Minibinder design against a gammaproteobacterial SAM-dependent methyltransferase

The target is a SAM-dependent methyltransferase from Gammaproteobacteria, and the sequence used here may be one domain of the protein. The site is a β-strand with a helix on one side and a loop on the other.

Target sequence: MMSVQLKWDQRYIDAKITDTSACNALTENSDLLPSHGDALDLACGLGGNAIFLAHHGLSVCAWDISPVAIGKLADYAAANKLNILADVRDIDLNPPEPQTFDIITVSYFLNRRLLPQLNHALRPNGLIFYQTFTDQNLSSQGPKSPDYLLRPNELLSAFSTLELRAYHEPGLAGNIHTGLRGQAWLIAQKIAS

Starting minibinder, 63 residues: SNDDRAYMVYLELENRAGHTFIAIIRYDADGRTEDEIQAEAERRIAKRPFETLVRSWIVEVPR

The predicted pose of the binder on its target:
Amino acid sequence: MMSVQLKWDQRYIDAKITDTSACNALTENSDLLPSHGDALDLACGLGGNAIFLAHHGLSVCAWDISPVAIGKLADYAAANKLNILADVRDIDLNPPEPQTFDIITVSYFLNRRLLPQLNHALRPNGLIFYQTFTDQNLSSQGPKSPDYLLRPNELLSAFSTLELRAYHEPGLAGNIHTGLRGQAWLIAQKIAS
Amino acid sequence: SNDDRAYMVYLELENRAGHTFIAIIRYDADGRTEDEIQAEAERRIAKRPFETLVRSWIVEVPR
């Protein structure tokens, strides 16, 4: 029987970028994207958001801690002539610089220490798209630790100095078998000063 | 071109706080030498405003 590490290594080696996709916040709100500019896909994994952003005409930086994920994304970007620069990056040690990006996307990743730095990393008029799991999740999907689960309204609080453009957090309201449940997403804009 | 060589260029960059990370860029050779490809990757990276290139290396990979 293979170890847990070997199972993840095997699954990871076999993962295909064509099986990844951009998060709902991005795909359902692409009319908010500019036709050009600089974008960051933070903790990008296999790069579903990065690929989407590059197809929209943006110049994309894609950062993840996984060398395997980044290698696959770099390979895909070259094969498809996508404007993506892919970094193997520990973002605790190498956070984004202030006022560097027009668009930031974060999906299925939560590091509360980085939230203020994401605010600062936006250029004037820049937009952040953030989607991840909440603590009001009745499914078995997603992380179990509260450290990786959004609390109610947490995205609104974290980005309260930005102007809201769209927000989704149905929680347990209404028919829990419909819609996107166990997750929240926010789109917010830094207004030029 | 019938050139079927492909490469990964790895670029070690240093941020302003002195911490390093690795950027990876894949190229088809398209008739270029390794030196030409590595130089192109370094030029692309030089456009980054906040990081300094420490070193780079190039590895041939399967197409």
């Amino acid at each position: 029987m293979m170890s847990v590490q070997l199972k993840w290594d095997q699954r990871y080696i076999d993962a295909k970028i064509t099986d990844t996709s951009a998060c709902n916040a991005l795909t359902e709100n692409s009319d908010l994207l500019p036709s050009h500019g600089d974008a960051l896909d933070l903790a990008c994994g296999l790069g579903g958001n990065a690929i989407f952003l590059a197809h929209h005409g943006l110049s994309v930086c894609a950062w993840d801690i996984s060398p395997v994920a980044i290698g696959k994304l770099a390979d895909y970007a070259a094969a498809n002539k996508l404007n993506i620069l892919a970094d193997v990056r520990d973002i605790d040690l190498n956070p984004p610089e202030p006022q560097t990006f027009d668009i930031i996307t974060v999906s299925y990743f939560l590091n509360r220490r980085l939230l203020p730095q994401l605010n600062h990393a936006l250029r004037p008029n820049g937009l952040i798209f953030y989607q991840t799991f909440t603590d009001q999740n009745l499914s078995s999907q997603g992380p179990k630790s509260p450290d990786y689960l959004l609390r109610p309204n947490e995205l609104l609080s974290a980005f309260s100095t930005l102007e809201l453009r769209a927000y989704h957090e149905p929680g347990l309201a209404g028919n829990i078998h419909t819609g996107l449940r166990g997750q929240a997403w926010l789109i917010a804009q830094k207004i030029a000063s | 071109s019938n050139d079927d060589r492909a490469y990964m260029v790895y670029l070690e960059l240093e941020n302003r706080a002195g911490h390093t990370f690795i950027a990876i860029i894949r190229y088809d050779a398209d008739g270029r030498t390794e030196d030409e490809i590595q130089a192109e990757a370094e030029r692309r990276i030089a456009k980054r405003p906040f990081e300094t290139l420490v070193r780079s290396w190039i590895v041939e990979v399967p197409r």

All structures and shifts in binding described here come from computation, not measurement.

On the target, the helix supplies Ile70, Ala74, Asp75 and Ala78, the strand contributes Ile84 to Val88, and the loop carries Arg89, Leu93, Asn94, Glu97 and Thr100. The binder's second strand pairs with the target strand through backbone hydrogen bonds, from binder Ile22 to target Val88 and from binder Ile24 to target Ala86. Every change is made in the binder, and each variant is compared with the parent sequence, meaning the best design up to that point.

1. In a word, the prediction for Asn15→Thr/Arg16→Ser is "worse". In the parent sequence, Asn15 on the first strand hydrogen-bonds to target Asn94 and the backbone of target Leu93, while Arg16 in the following loop forms a salt bridge with target Glu97. The variant cannot be placed reliably on the target, so its contacts are unknown. The shorter, uncharged replacements may be unable to hold the target loop. Neither is kept.

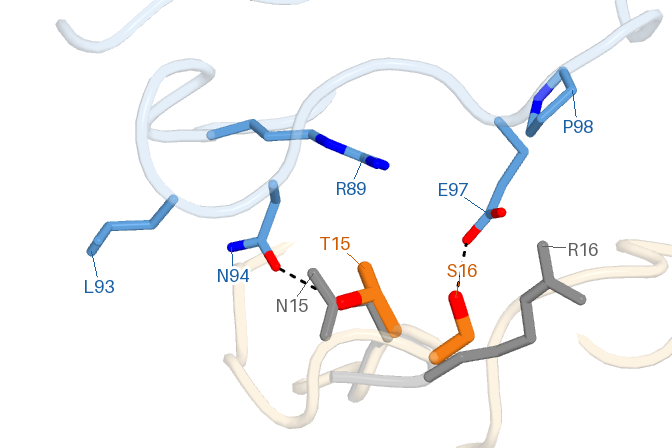
Asn15→Thr/Arg16→Ser, with old side chains in gray, new ones in orange, and target Arg89, Leu93, Asn94 and Glu97 in blue. These views use one predicted model apiece and draw its polar contacts as dashes; the discussion ignores those that don't recur across predictions.

2. The Ala23→Val/Glu51→Leu variant is predicted to be a weaker binder than the parent sequence. Ala23, on the pairing strand, only grazes target Ala86 and Asp87, and the loop residue Glu51 forms a salt bridge with target Arg89. No dependable bound arrangement emerges for the variant. Leucine cannot form that bridge and valine may crowd the paired strands, so either could be responsible. Both are dropped.

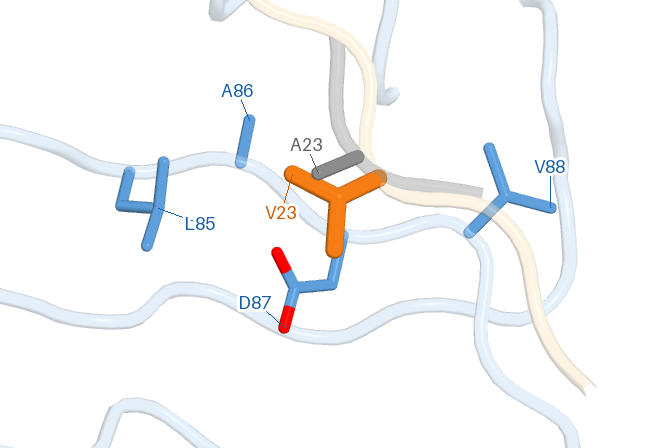
Ala23→Val beside target Leu85, Ala86, Asp87 and Val88.

3. Met8→Arg/Glu51→Gln, when placed in the parent sequence, shifts predicted binding very favorably. Met8, on the first strand, simply rests against target Asp75. Arginine forms a salt bridge with that aspartate, lies against target Gly71 and hydrogen-bonds to its backbone. Gln51, meanwhile, gives up the bridge to target Arg89. A long, positive side chain plausibly suits this acidic spot on the helix well enough to outweigh that loss, although the two changes are not tested separately. Both are carried forward.

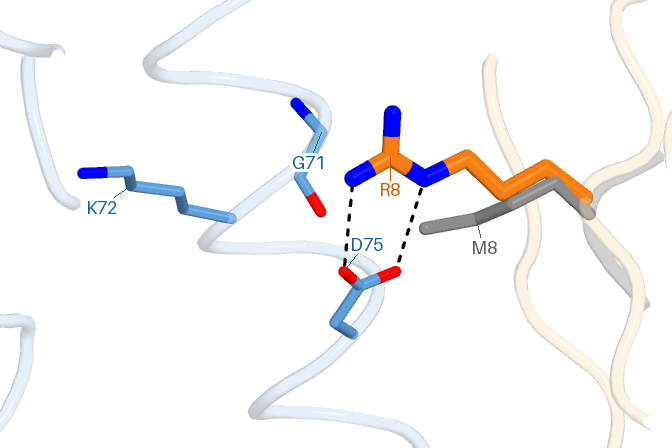
Met8→Arg beside target Gly71, Lys72 and Asp75.

4. The Arg44→Lys/Phe50→Met variant's computed affinity sinks far below that of the parent sequence. Arg44, on the binder's helix, lies against target Leu85, and the loop residue Phe50 lies against target Glu97. Neither replacement keeps a steady contact, and binder Asn15 also loses its hydrogen bond to the backbone of target Leu93. Preserving charge at one position and hydrophobicity at the other is apparently not enough, perhaps because the broad, flat groups are gone. The parent sequence stays.

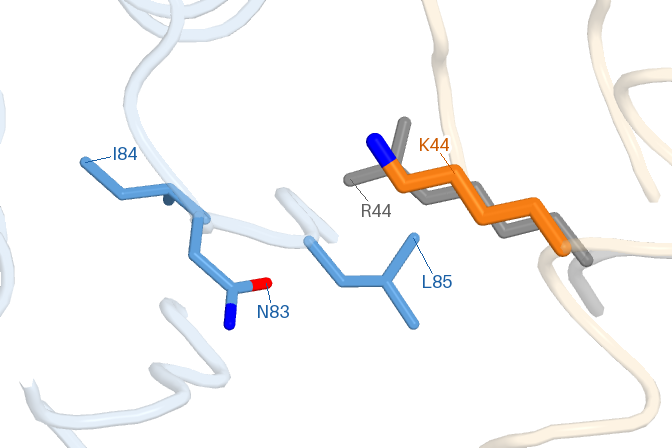
Arg44→Lys beside target Asn83, Ile84 and Leu85.

5. It seems from the prediction that Ile58→Leu is inconsequential for binding. Position 58 is on the third strand, where neither isomer makes steady contact with the target. The change is not adopted here.

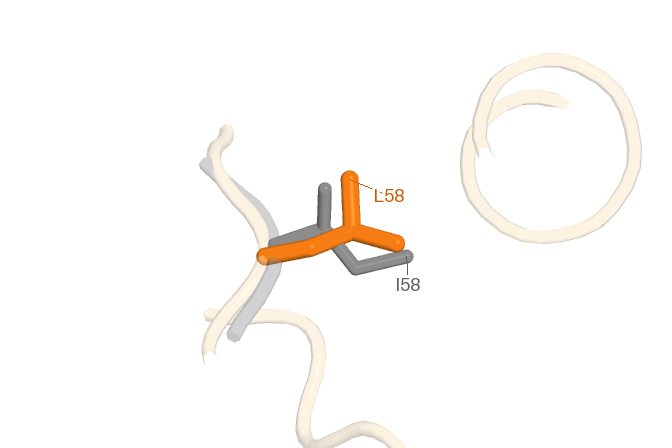
Ile58→Leu, with no target residue close enough to be drawn.

6. Change: Arg8→Gln/Ile22→Leu. Predicted effect on the binder's hold on the target: much looser. In the parent sequence, Arg8 engages target Gly71 and Asp75, while Ile22 both touches target Val88 and pairs with its backbone. The variant's position on the target is too uncertain to assign contacts. Glutamine lacks the charge for a salt bridge, and leucine favors a strand less than isoleucine does, so both may contribute. Neither is kept.

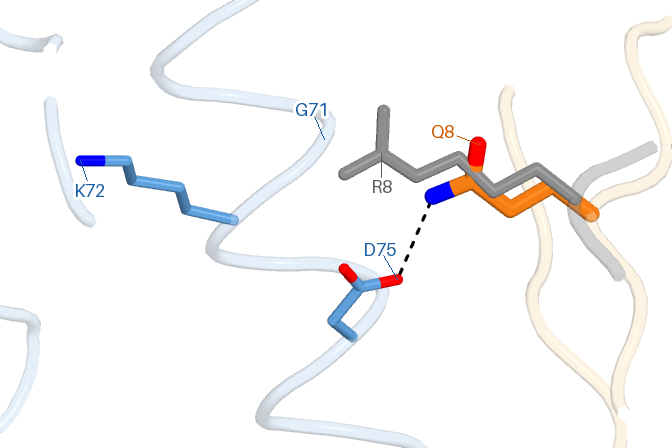
Arg8→Gln beside target Gly71, Lys72 and Asp75.

7. Summed up in a word, the modelled effect of Leu13→Val is "better". This first-strand position has no steady target contact before or after, and the only difference noted elsewhere is that binder Arg48 stops leaning on target Leu85. The contacts do not explain the gain, though β-branched valine may stabilize the binder's own sheet. Val13 joins the parent sequence.

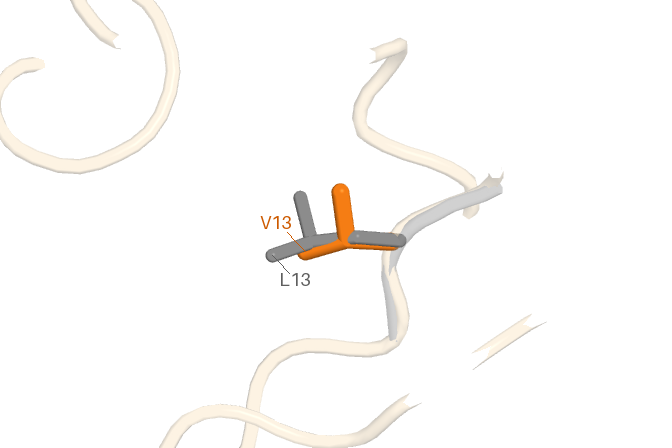
Leu13→Val, with no target residue near enough to show.

8. The Pro62→Glu variant is predicted to bind about as well as the parent sequence. The position lies in the binder's C-terminal loop, and neither residue engages the target steadily, so the added charge presumably has no partner there. Pro62 stays.

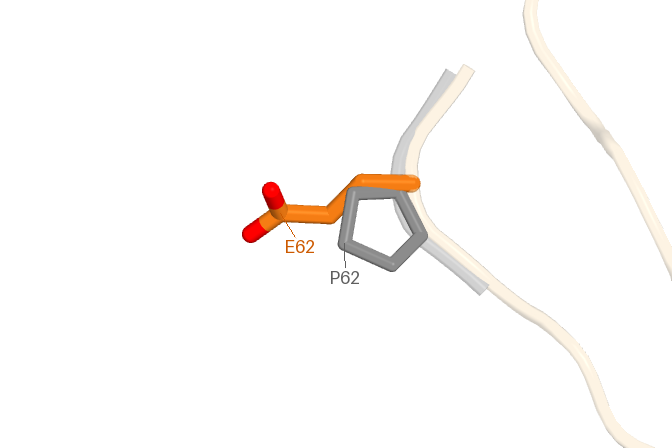
Pro62→Glu, with no target residue within drawing range.

9. Gln51→Glu/Ile58→Leu, when placed in the parent sequence, favorably shifts computed binding. Gln51 has no steady partner on the target, whereas glutamate restores the salt bridge with target Arg89. Position 58 remains out of contact. Because Ile58→Leu alone is neutral in variant 5, the recovered charge pair is the likelier cause, which also suggests that variant 3 gains in spite of its glutamine. Both changes are carried forward.

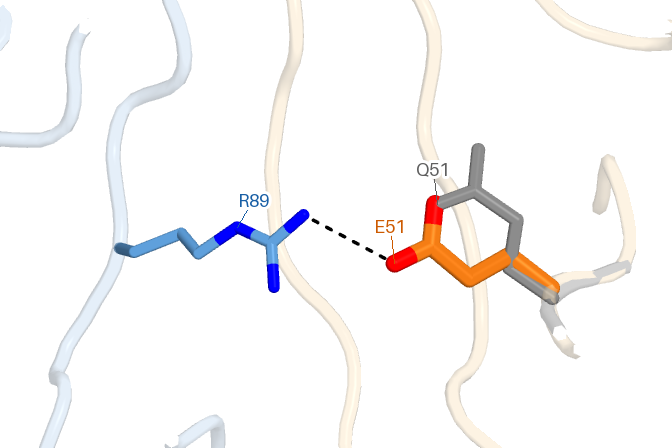
Gln51→Glu beside target Arg89.

10. The Phe21→Asn variant's affinity is expected to rise above that of the parent sequence. Phe21, on the pairing strand, sits against three polar target residues: Asp87, Arg89 and Asn94. Asparagine keeps the contact with Arg89 and hydrogen-bonds to the other two, which probably suits this patch better than covering it with a nonpolar ring. The surroundings adjust as well. Binder His19 now touches target Asn94, binder Arg48 returns to target Leu85, and binder Glu51 comes near the like charge of target Asp87. Binder Asn15, Arg16 and Thr20 lose their bonds to target Leu93, Glu97 and Asn94, respectively. Asn21 is kept.

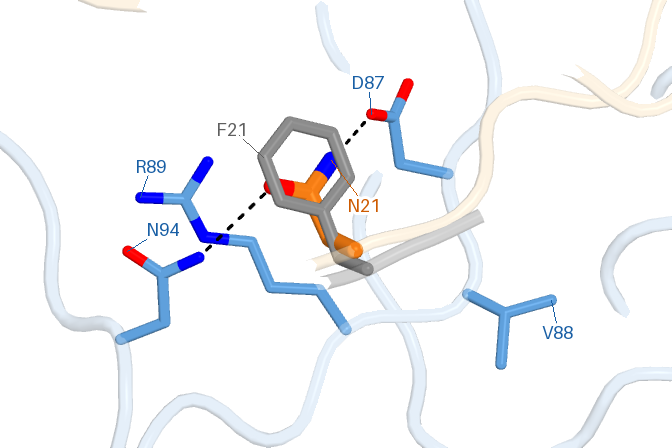
Phe21→Asn beside target Asp87, Val88, Arg89 and Asn94.

11. In the prediction, Ile22→Ser/Arg48→Ile appears highly unfavorable to binding. Ser22 keeps the backbone pairing with target Val88 and adds a backbone hydrogen bond to target Asp87. At loop position 48, isoleucine still touches target Leu85 but loses arginine's salt bridge with Asp87. Binder Asn21 also loses its bond to that aspartate, while binder Arg44 gains one to the backbone of target Ile84. Stripping Asp87 of its side-chain partners is a plausible cause, though serine may also weaken the strand. Both changes are dropped.

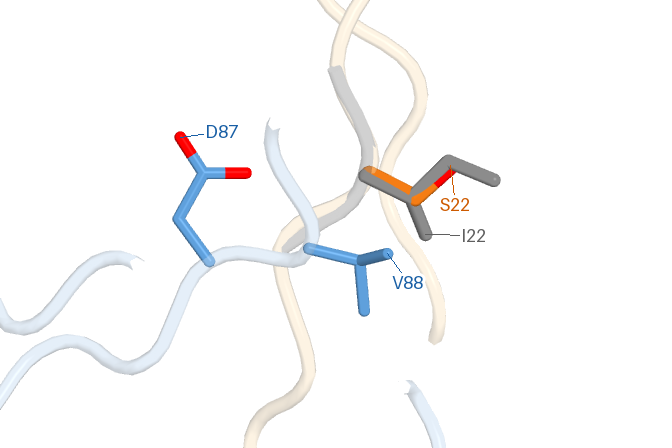
Ile22→Ser beside target Asp87 and Val88.

12. Change: Arg8→Asn/Ile22→Val. Modelled effect on the binder's hold: much looser. The variant yields no trustworthy complex to compare with the parent's. Asparagine is neutral and probably too short to replace Arg8 at target Gly71 and Asp75. Valine could in principle keep the backbone bond to target Val88, but its share of the loss cannot be separated out. The parent sequence stays.

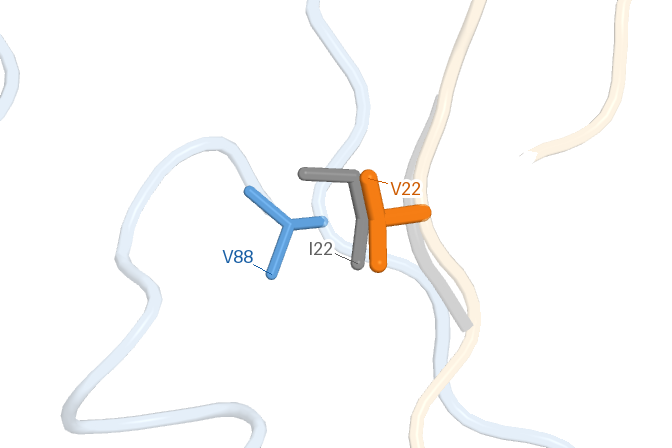
Ile22→Val beside target Val88.

13. The one-word prediction for Asn15→Leu/Arg44→Lys is "worse". Leu15 rests against target Arg89 and Asn94 but cannot make asparagine's hydrogen bond to the latter, while Lys44 keeps the contact with target Leu85. Nearby, binder Asn21 loses its bonds to target Asp87 and Asn94. Binder His19 leaves target Leu93 and bonds to Asn94, and binder Arg16 bonds to the Leu93 backbone. The rearranged polar network may be a poorer fit, although a cost from the lysine cannot be excluded. Neither change is kept.

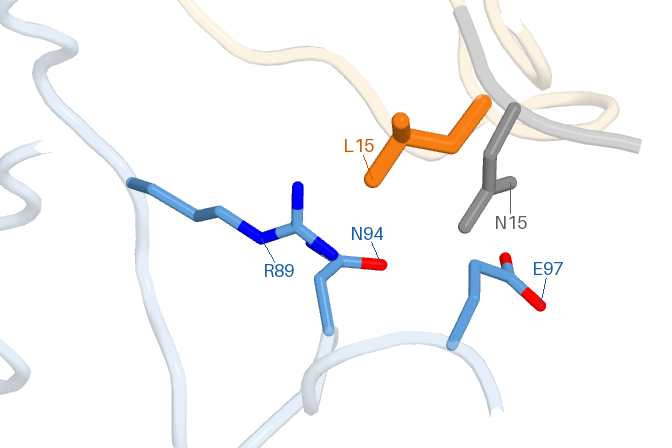
Asn15→Leu beside target Arg89, Asn94 and Glu97.

14. The Ile45→Val variant's predicted affinity stays roughly level with that of the parent sequence. Ile45, on the binder's helix, only brushes target Leu85, and the smaller valine makes no steady contact. Binder Arg44 gains a hydrogen bond to the backbone of target Ile84. These differences seem either minor or offsetting, and Ile45 is retained.

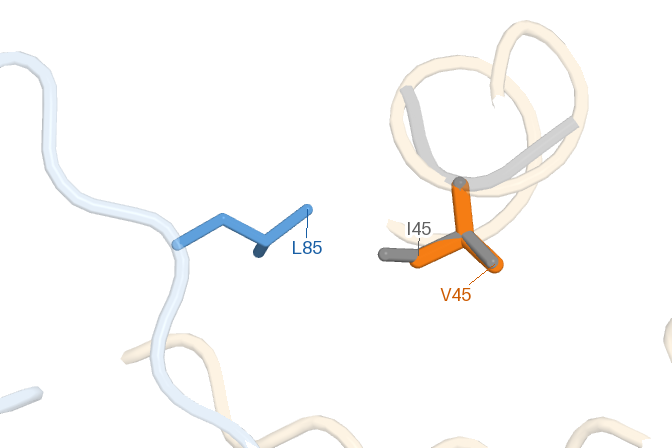
Ile45→Val beside target Leu85.

15. Arg8→Phe/Arg48→Ile, when placed in the parent sequence, shifts modelled binding very unfavorably. Phe8 lies against target Asp75 without arginine's salt bridge or its hold on target Gly71. Ile48 keeps the contact with target Leu85 but has no charge to offer target Asp87. New interactions of binder Asn15, Arg16 and Asn21 with target Asn94, Glu97 and Arg89, respectively, do not make up the difference. Nonpolar contact seems a poor substitute for charge pairing at these aspartates, and both changes are dropped.

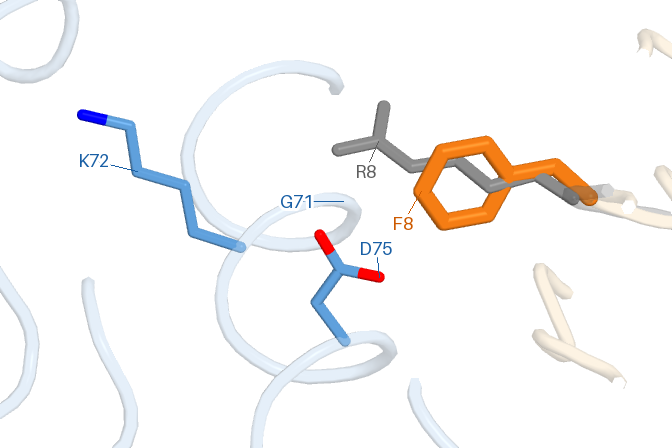
Arg8→Phe beside target Gly71, Lys72 and Asp75.

16. It seems that Arg48→His is unfavorable to predicted binding. Histidine still touches target Leu85, but the salt bridge with target Asp87 disappears, while binder Arg44 gains a bond to the backbone of target Ile84. As a single change, this isolates position 48. The likely reason for the loss is that histidine, shorter and mostly uncharged, cannot pair with the aspartate as arginine does. Arg48 stays.

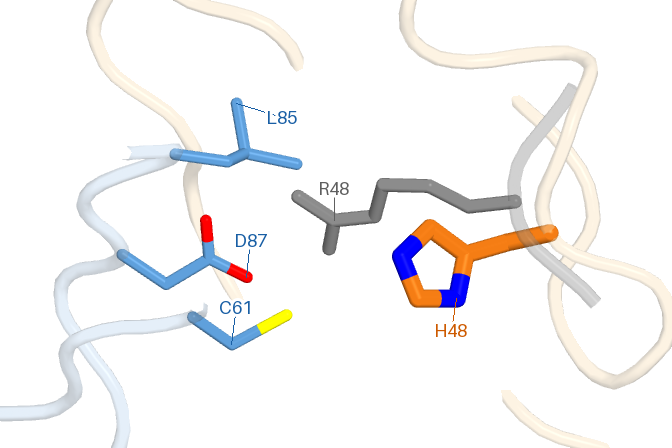
Arg48→His beside target Cys61, Leu85 and Asp87.

17. Change: Arg8→Pro/Ile22→Val. Expected effect on the binder's hold: much looser. How this variant would sit on the target is unresolved. Proline cannot reproduce the bonds from Arg8 to target Gly71 and Asp75, and it tends to disrupt strands. Valine trims the residue that pairs with target Val88 and may add to the cost. Neither is kept.

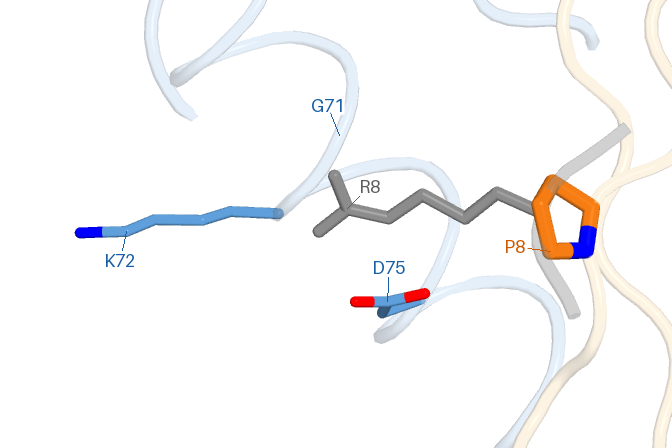
Arg8→Pro beside target Gly71, Lys72 and Asp75.

The best design overall is variant 10, which differs from the start by Met8→Arg/Leu13→Val/Phe21→Asn/Ile58→Leu, with position 51 back at glutamate. It is predicted to bind far better than the starting design, and its interface is modelled with confidence.

Final sequence: SNDDRAYRVYLEVENRAGHTNIAIIRYDADGRTEDEIQAEAERRIAKRPFETLVRSWLVEVPR

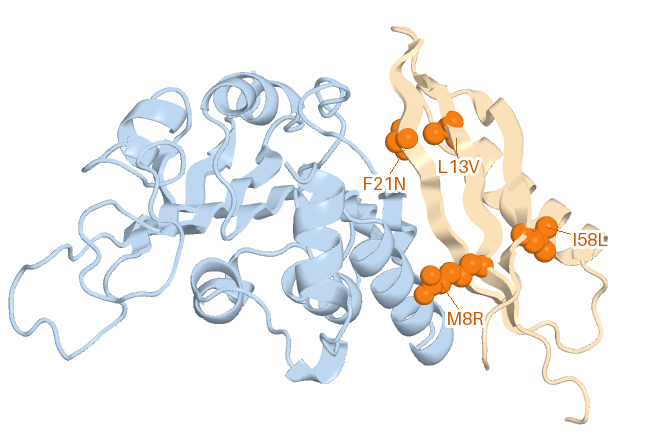
The final complex, with the target in pale blue, the binder in pale orange, and side chains that differ from the start as orange spheres.

The predictions favor a binder that pairs a strand with target Ala86 and Val88 and surrounds that pairing with complementary side chains. Binder Ile22 and Ile24 supply the backbone bonds. Ile24 also fits its hydrophobic side chain against target Ile70, Gly71, Ala74 and Val88, while binder Ile25, Arg44 and Arg48 cover target Leu85.

Around this core, the predictions favor long, positive side chains facing the aspartates: binder Arg8 and Arg26 for target Asp75, and binder Arg48 for target Asp87. Of these, only Arg48 is tested by a single change. Toward the target loop, they favor an acid at binder position 51 for target Arg89, and small hydrogen-bonding residues, with binder Asn21 bridging target Asp87 and Asn94 and binder Asn15 also reaching Asn94. Valine at binder position 13 helps without steady target contact.

The changes to avoid are chiefly those that replace these charged or polar partners with side chains unable to make the same bonds. Every variant that removes binder Arg8 or Ile22 is predicted to be far worse, and those replacing Arg44 or Phe50 also lose ground. These changes always come in pairs, so the individual costs are uncertain, but the predictions favor keeping all four residues.